A nanobody against an iron-sulfur cluster assembly protein

The surface this nanobody covers is made mostly of beta strands, with hydrophobic side chains beside an arginine and a loop aspartate. It belongs to an iron-sulfur cluster assembly protein from Bacteroidota. All structures and binding changes here come from a prediction model, and none is measured.

Target sequence: MIQPVELTPKALEEVRHIMAHKNIPEGYGLRIGVKGGGCGGVSYMLGFDKPKEGDLQYQLEGVPVLVEKRHTMYLLGLQVDFHESADARGFMFVNPAAAAEKAGE

Starting binder sequence: QVKLEESGGGLVQAGGSLRLSCAASGSISDLDTMGWFRQAPGKEREFVADIDLDSDLTYYADSVKGRFTIYRDNYKNTVYLQMNSLKPEDTAVYYCNAEIYAILFEYWGQGTQVTVSS

Computed backbone of the complex, before any changes:
């Protein structure tokens, strides 16, 4: 029911590409999590893993997503995007609410 | 955001040496590796060497082993590529690369030209 993290269409497309071409085992999903970052925030992480006890599991347009229930408070409302440019390529975590507040000035 | 700036490229005669530098700035604490790729005209970009920023373990492409050495300073924000015994086939644009494994993110510099004349 609750889906703490959303993925943009670009991020979903890249996840599907990886799952199709990088030998990700059947039954694995995209794990999204956090790691303590000390004062000022947490570090986000993603990878591919099989479901474990204590996971919140949901689907985003056919992509299985796994989040440890203990991490959901830190992830709520975040969006995973995929950046691709001449000087950088990869997934990034975006807080749409914080971005909207800055855009209002 | 991480910015990578390469320097040290140039023109050198075969058998000569050059040292490339790559300075990383910005939010660099999460970087896992820094290294070098190169791209010759008409070819795909290829791996040259990298260094793990926690362990200092290094890895080299077979074509450069014994001739190139990658290392970094004690502050871990600048990586060097010492290129000895240069050959014309080493001619390429050399790109600095940095990776963050946790989010599958990579950064690239703008490249520095190395030209080895016979």
């Amino acid at each position: 029911m609750i889906q703490p993290v959303e993925l943009t269409p670009k991020a979903l497309e890249e996840v599907r590409h990886i799952m199709a071409h990088k030998n990700i085992p059947e039954g694995y999903g995209l794990r999204i999590g956090v790691k303590g970052g000390g004062c000022g925030g947490v570090s986000y992480m993603l990878g591919f893993d099989k479901p474990k006890e204590g996971d919140l599991q949901y689907q985003l347009e056919g992509v299985p997503v796994l989040v440890e229930k203990r991490h959901t408070m830190y992830l709520l409302g975040l969006q995973v995007d995929f950046h691709e440019s001449a000087d950088a390529r990869g997934f990034m975590f975006v807080n749409p609410a914080a971005a909207a507040e800055k855009a209002g000035e | 955001q991480v910015k990578l700036e390469e320097s040290g490229g140039g023109l050198v005669q075969a058998g000569g040496s050059l040292r490339l530098s790559c300075a990383a700035s910005g939010s660099i604490s999460d970087l896992d590796t820094m290294g070098w790729f190169r791209q010759a005209p008409g070819k795909e970009r290829e791996f040259v060497a990298d260094i793990d920023l926690d362990s200092d373990l290094t890895y080299y492409a077979d074509s450069v082993k014994g001739r190139f050495t990658i290392y970094r300073d004690n502050y871990k924000n600048t990586v060097y590529l010492q290129m000895n015994s240069l050959k014309p086939e080493d001619t390429a644009v050399y790109y600095c690369n940095a990776e963050i494994y946790a989010i599958l993110f990579e950064y690239w510099g703008q490249g520095t030209q190395v030209t080895v004349s016979s």

Numbering is sequential along each chain, not by an antibody scheme. The binder engages through CDR3, from Ala102 to Tyr107, and framework residue Trp108. Each variant makes one swap in the parent sequence, meaning the best design so far.

Q: Binder Ile103 shares a backbone hydrogen bond with target Phe91 and rests against Phe93. Is Ile103→Thr predicted to strengthen or weaken binding?

A: It is predicted to strengthen it, and Thr103 enters the parent sequence. Threonine keeps both contacts and also packs against target Phe91, while binder Glu106 gains a salt bridge to target Arg89. A smaller side chain that is still beta-branched may let the strands settle together.

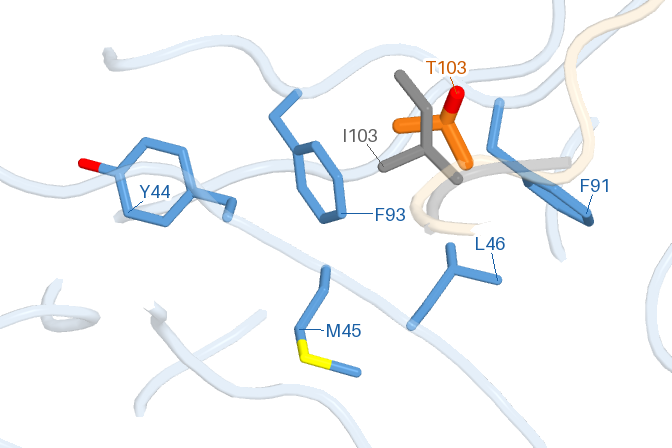
Ile103→Thr, with the old side chain in gray, the new one in orange, and target residues including Phe91 and Phe93 in blue. The close-ups each come from a single predicted structure, whose polar contacts are dashed; the text goes by what most predictions agree on, which may be fewer bonds.

Q: Binder Leu104 lies against target Leu46 and Phe91. Does the Leu104→Ser variant bind less or more avidly than the parent sequence?

A: Far less avidly, by prediction. The model cannot place this variant reliably. Small, polar serine probably leaves that hydrophobic patch uncovered.

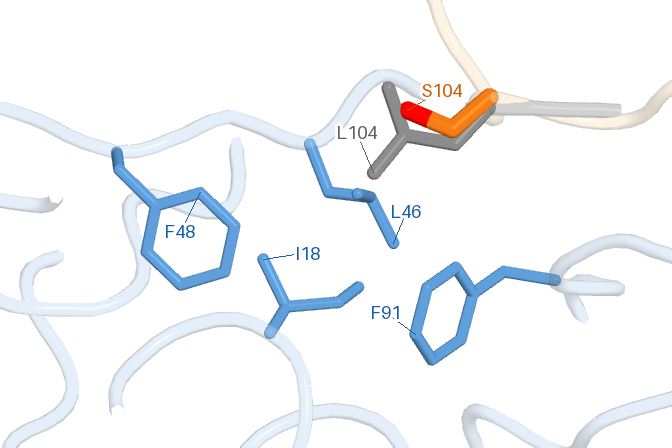
Leu104→Ser, overlaid on the parent's pose, near target Ile18, Leu46, Phe48 and Phe91.

Q: Binder Tyr101 only grazes target Leu46. Before I order Tyr101→Leu, does it hurt binding?

A: Yes, predicted binding suffers, and the binder's placement becomes uncertain. So faint a contact does not explain the loss, though tyrosine might support the shape of CDR3.

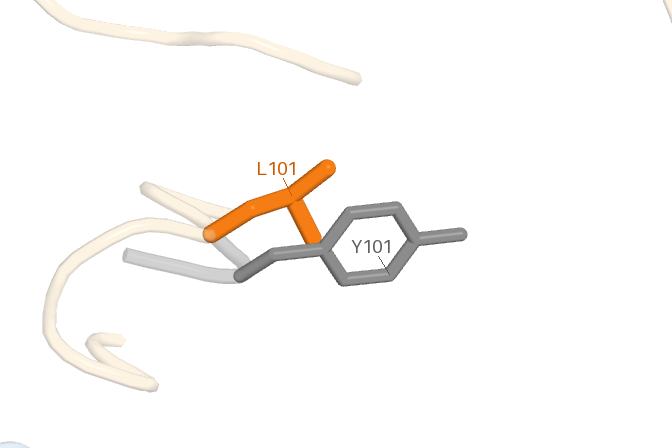
Tyr101→Leu, with no target residue close enough to be drawn.

Q: Binder Ala102 touches target Met45 and makes a backbone hydrogen bond with Leu46. Might Ala102→Pro make this a weaker binder?

A: Yes, a much weaker one in the prediction, with no dependable bound structure. Proline lacks an amide hydrogen and restricts the backbone, either of which could spoil the pairing with target Leu46.

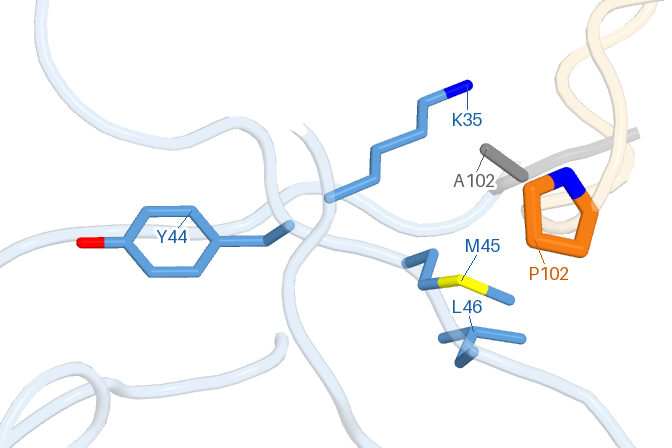
Ala102→Pro, overlaid on the parent's pose, near target Tyr44, Met45 and Leu46.

Q: Binder Glu106 holds target Arg89 through packing, a backbone hydrogen bond and a salt bridge. What is the call on Glu106→Tyr: keep, cut or indifferent?

A: Cut; predicted binding worsens sharply. No clear docking emerges. The likely cost is the salt bridge, which a neutral ring cannot form.

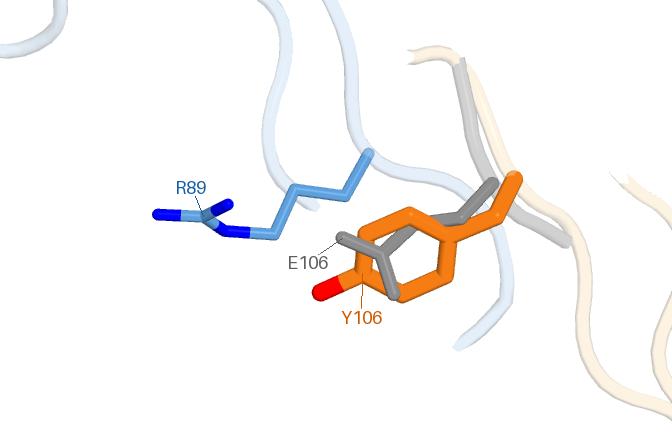
Glu106→Tyr beside target Arg89.

Q: Ala102→Phe puts a ring where the binder's alanine meets target Met45 and Leu46. Does it help, hurt or make no difference?

A: It hurts predicted binding badly and leaves the new contacts unknown. With the backbones so close together, there may be room for little more than a methyl group.

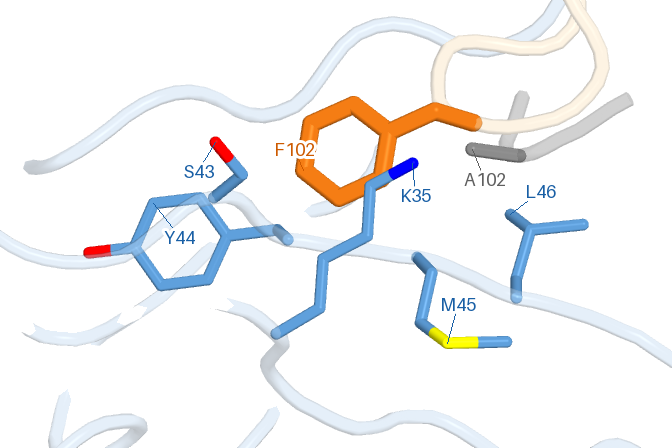
Ala102→Phe, overlaid on the parent's pose, near target Lys35, Ser43, Tyr44, Met45 and Leu46.

Q: Glu106→Gln turns the binder's carboxylate next to target Arg89 into an amide. Is it predicted to strengthen or weaken binding?

A: It is predicted to weaken it greatly, and the model finds no convincing fit. Glutamine is nearly the same size as glutamate, which suggests that the charge is what matters.

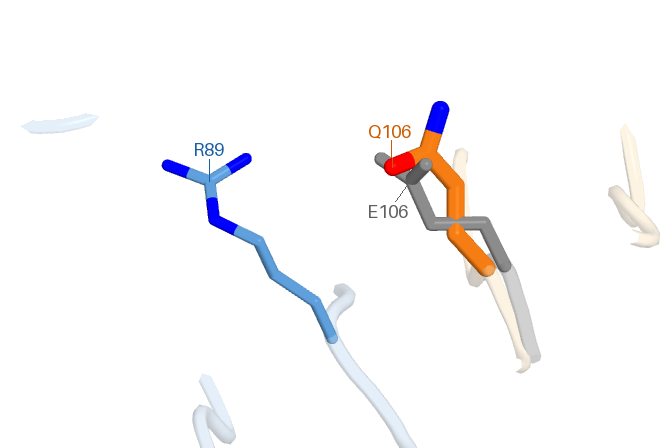
Glu106→Gln beside target Arg89.

Q: Leu104→Thr shortens the binder side chain covering target Leu46 and Phe91. Is binding less or more avid than with the parent sequence?

A: Much less avid, as modelled, with no trustworthy pose. Threonine suits strands, but like serine it is probably too short and polar for this patch.

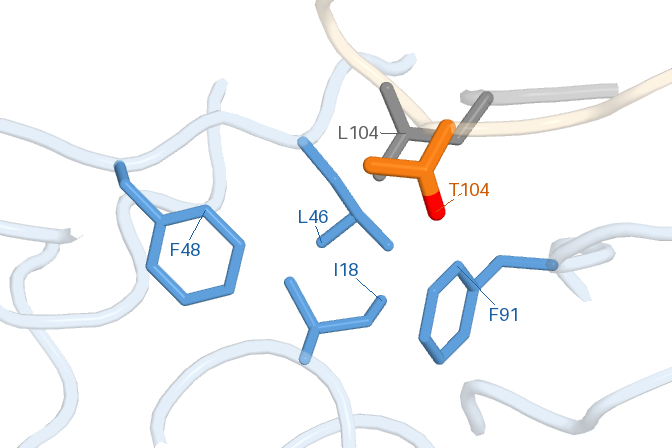
Leu104→Thr near target Ile18, Leu46, Phe48 and Phe91.

Q: Binder Tyr107 leans on target Ala88. Before Tyr107→Arg goes on the order sheet, does it hurt binding?

A: Yes, predicted binding suffers severely. Target Asp87 offers an opposite charge nearby, but the complex is too uncertain to show any pairing. A flexible chain may be a poor substitute for the flat ring.

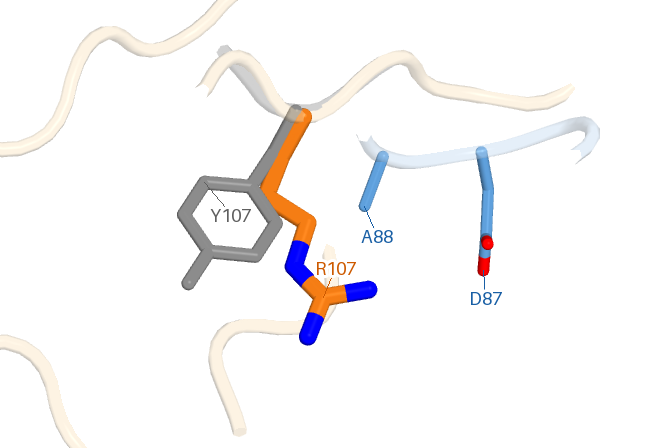
Tyr107→Arg, overlaid on the parent's pose, near target Asp87 and Ala88.

Q: Glu106→Ile makes the binder's salt-bridge partner for target Arg89 hydrophobic. Could you tell me whether that gives a weaker binder?

A: Yes, it is predicted to be far weaker, with no settled position on the target. Isoleucine's preference for strands apparently cannot make up for the missing charge.

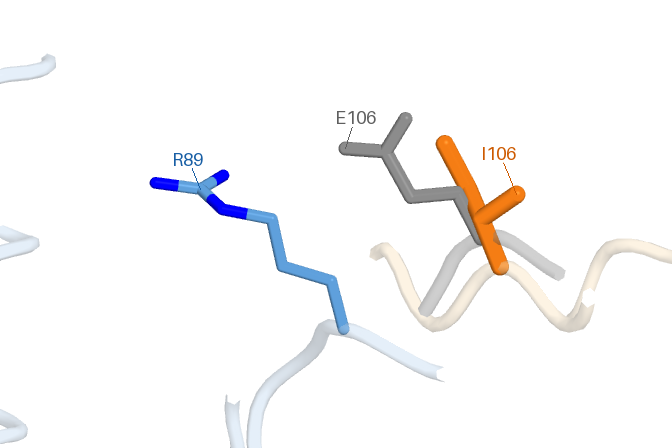
Glu106→Ile beside target Arg89.

Q: Binder Thr103 touches target Phe91 and Phe93, and its backbone bonds to that of Phe91. Is Thr103→Met one to keep, cut or shrug at?

A: Cut; computed binding falls steeply, and no contacts can be assigned with confidence. Long, unbranched methionine may support the strand shape less well than threonine.

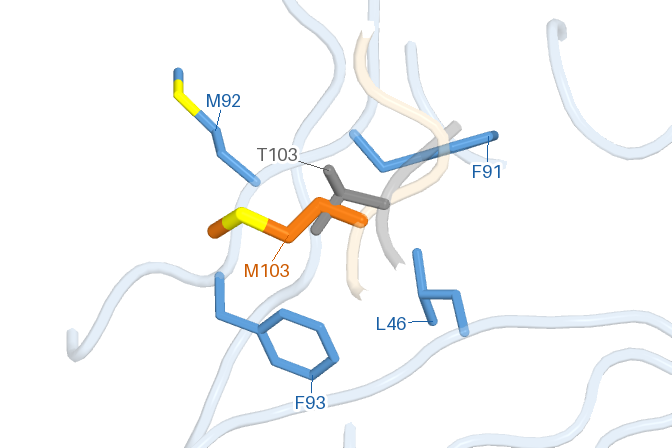
Thr103→Met near target Leu46, Phe91, Met92 and Phe93.

Q: Binder Phe105 spreads across target His83 and the stretch from Ala88 to Met92. How does Phe105→Leu rate: helpful, harmful or neutral?

A: Very harmful to predicted binding. The variant has no well-defined docking. Leucine is hydrophobic too, but probably lacks the broad face needed to cover this surface.

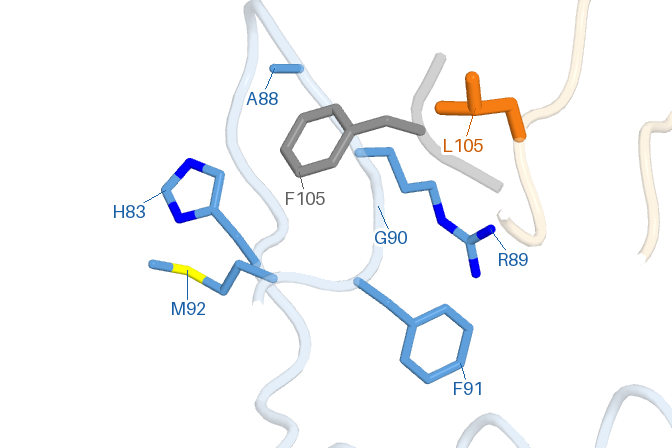
Phe105→Leu near target His83 and Ala88 through Met92.

Q: Leu104→Met removes the branch from the binder side chain on target Leu46 and Phe91. Should we expect stronger or weaker binding?

A: Stronger binding is predicted, and Met104 joins Thr103 in the parent sequence. Methionine keeps leucine's contacts and extends to target Gly47 and Phe48. Its longer, flexible, nonpolar chain seems to fill the patch better.

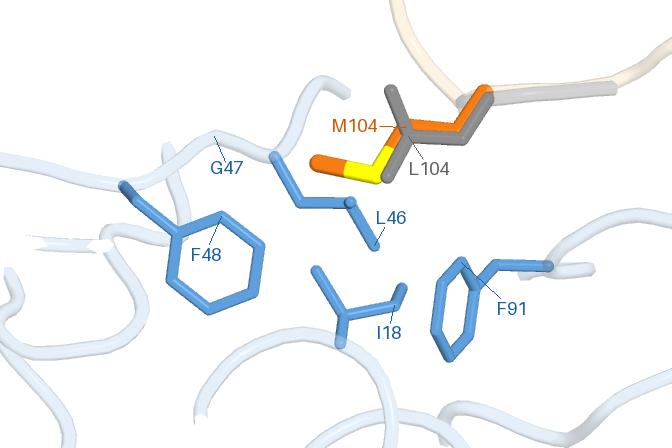
Leu104→Met near target Leu46, Gly47, Phe48 and Phe91.

Q: Binder Tyr107 still rests on target Ala88. Does the Tyr107→Lys variant bind less or more avidly than the new parent sequence?

A: Less avidly, the model predicts. Lysine touches target Asp87 and Ala88 and forms a salt bridge with Asp87. However, binder Phe105 loses its packing against target His83 and Phe91, as does binder Glu106 against target Arg89. The new pairing may draw these neighbors out of place.

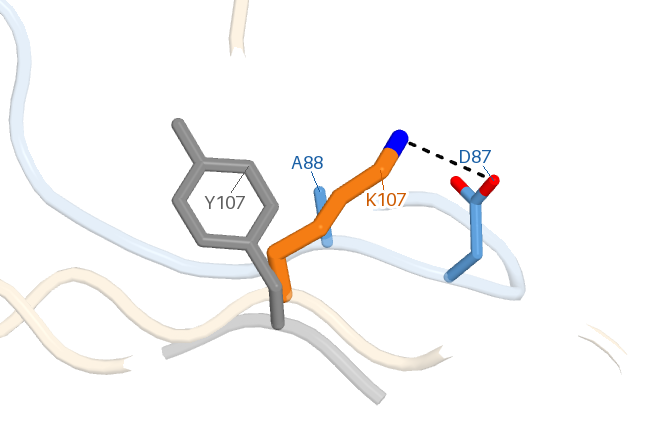
Tyr107→Lys near target Asp87 and Ala88.

Q: In this parent, binder Thr103 touches target Phe93 and retains its backbone bond with Phe91. If I order Thr103→Met alongside Met104, does it hurt binding?

A: Yes, predicted binding suffers. Methionine keeps the backbone bond and contacts target Leu46, Phe91, Met92 and Phe93, but the salt bridge from binder Glu106 to target Arg89 disappears. The wider packing apparently does not repay that loss.

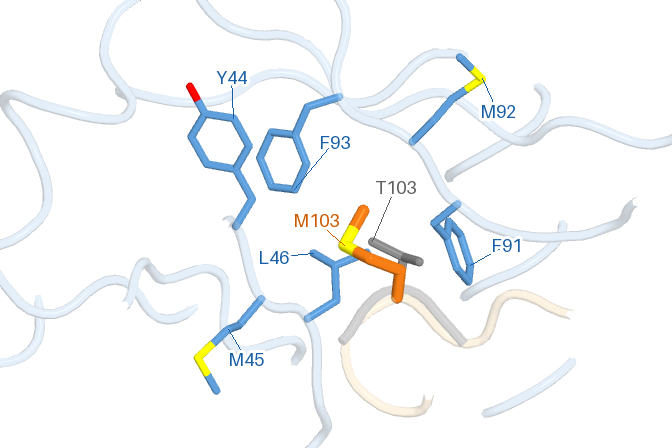
Thr103→Met near target Tyr44 through Leu46 and Phe91 through Phe93.

Q: Phe105→Arg replaces the binder's ring over target His83 and Ala88 through Met92. Would that make a weaker binder?

A: Yes, far weaker by prediction, and the bound arrangement is unresolved. Losing the ring probably costs packing, and a positive charge near target Arg89 may add repulsion.

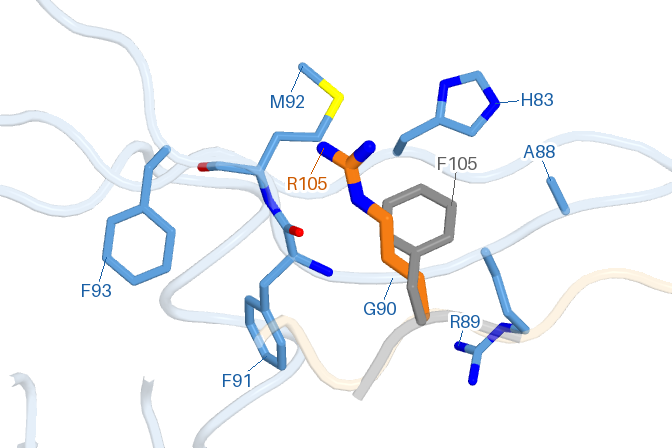
Phe105→Arg, overlaid on the parent's pose, near target His83 and Ala88 through Phe93.

Q: Tyr107→Gln trades the binder's ring on target Ala88 for a neutral amide. Keep, cut or indifferent?

A: Cut; modelled binding worsens. Glutamine hydrogen-bonds to the backbone and side chain of target Asp87 but gives up Ala88. Binder Phe105 and Glu106 lose the same packing as with lysine, suggesting that tyrosine helps seat them.

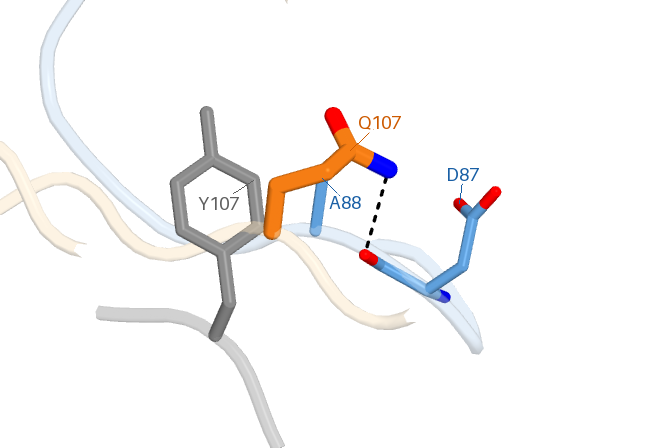
Tyr107→Gln near target Asp87 and Ala88.

Q: Phe105→Trp enlarges the binder's ring against target His83 and Ala88 through Met92. Does it help, hurt or leave things level?

A: It helps predicted binding, and Trp105 is carried forward. Tryptophan preserves those contacts and adds a hydrogen bond to the backbone of target Phe91. The likely advantage is that indole combines a broad aromatic face with an NH donor, which phenylalanine's ring lacks.

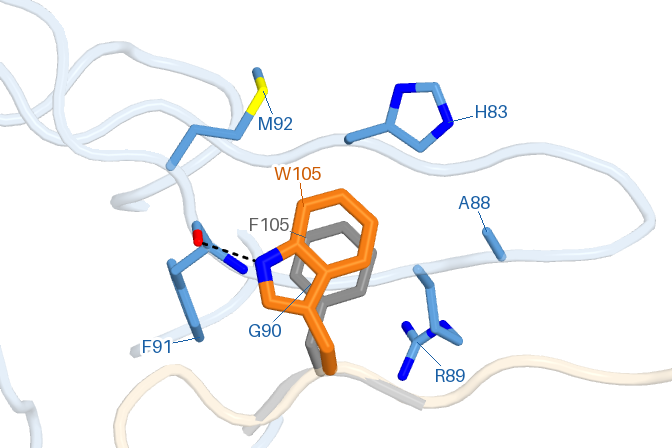
Phe105→Trp near target His83 and Ala88 through Met92.

The best design overall is Ile103→Thr + Leu104→Met + Phe105→Trp. It is predicted to bind far better than the starting nanobody, although confidence in its modelled interface is only moderate.

Final binder sequence: QVKLEESGGGLVQAGGSLRLSCAASGSISDLDTMGWFRQAPGKEREFVADIDLDSDLTYYADSVKGRFTIYRDNYKNTVYLQMNSLKPEDTAVYYCNAEIYATMWEYWGQGTQVTVSS

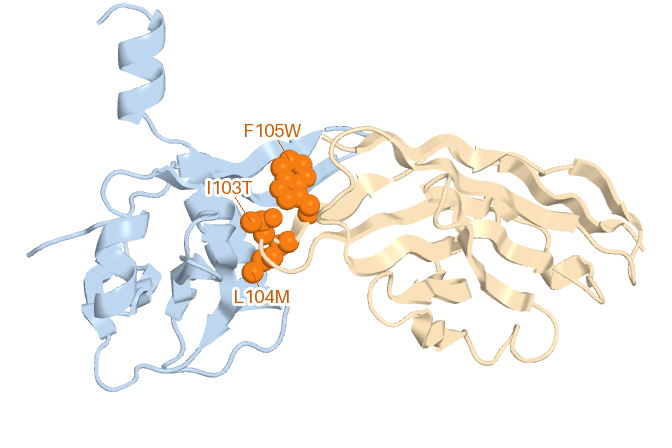
The whole final complex, with the target in pale blue, the binder in pale orange and the side chains that differ from the start as orange spheres.

The predictions favor a binder whose residues 102 to 108 lie along this target like an added strand, making backbone hydrogen bonds with target Leu46, Phe91, Arg89 and Asp87. On the binder, they favor small alanine at 102 and compact, beta-branched threonine at 103. Position 104 does best with long, nonpolar methionine over target Leu46, Phe48 and Phe91, and 105 with a large aromatic, especially tryptophan. Position 106 appears to need a negative charge facing target Arg89, although the final model shows only packing and a backbone bond there. Tyrosine outperforms the replacements tried at 101 and 107.

The binder changes to avoid, by the same predictions, are proline or bulk at 102, methionine at 103, short polar residues at 104, loss of the ring at 105 or 107, and neutral residues at 106. New contacts that come at the expense of those made by binder residues 105 and 106 are also disfavored.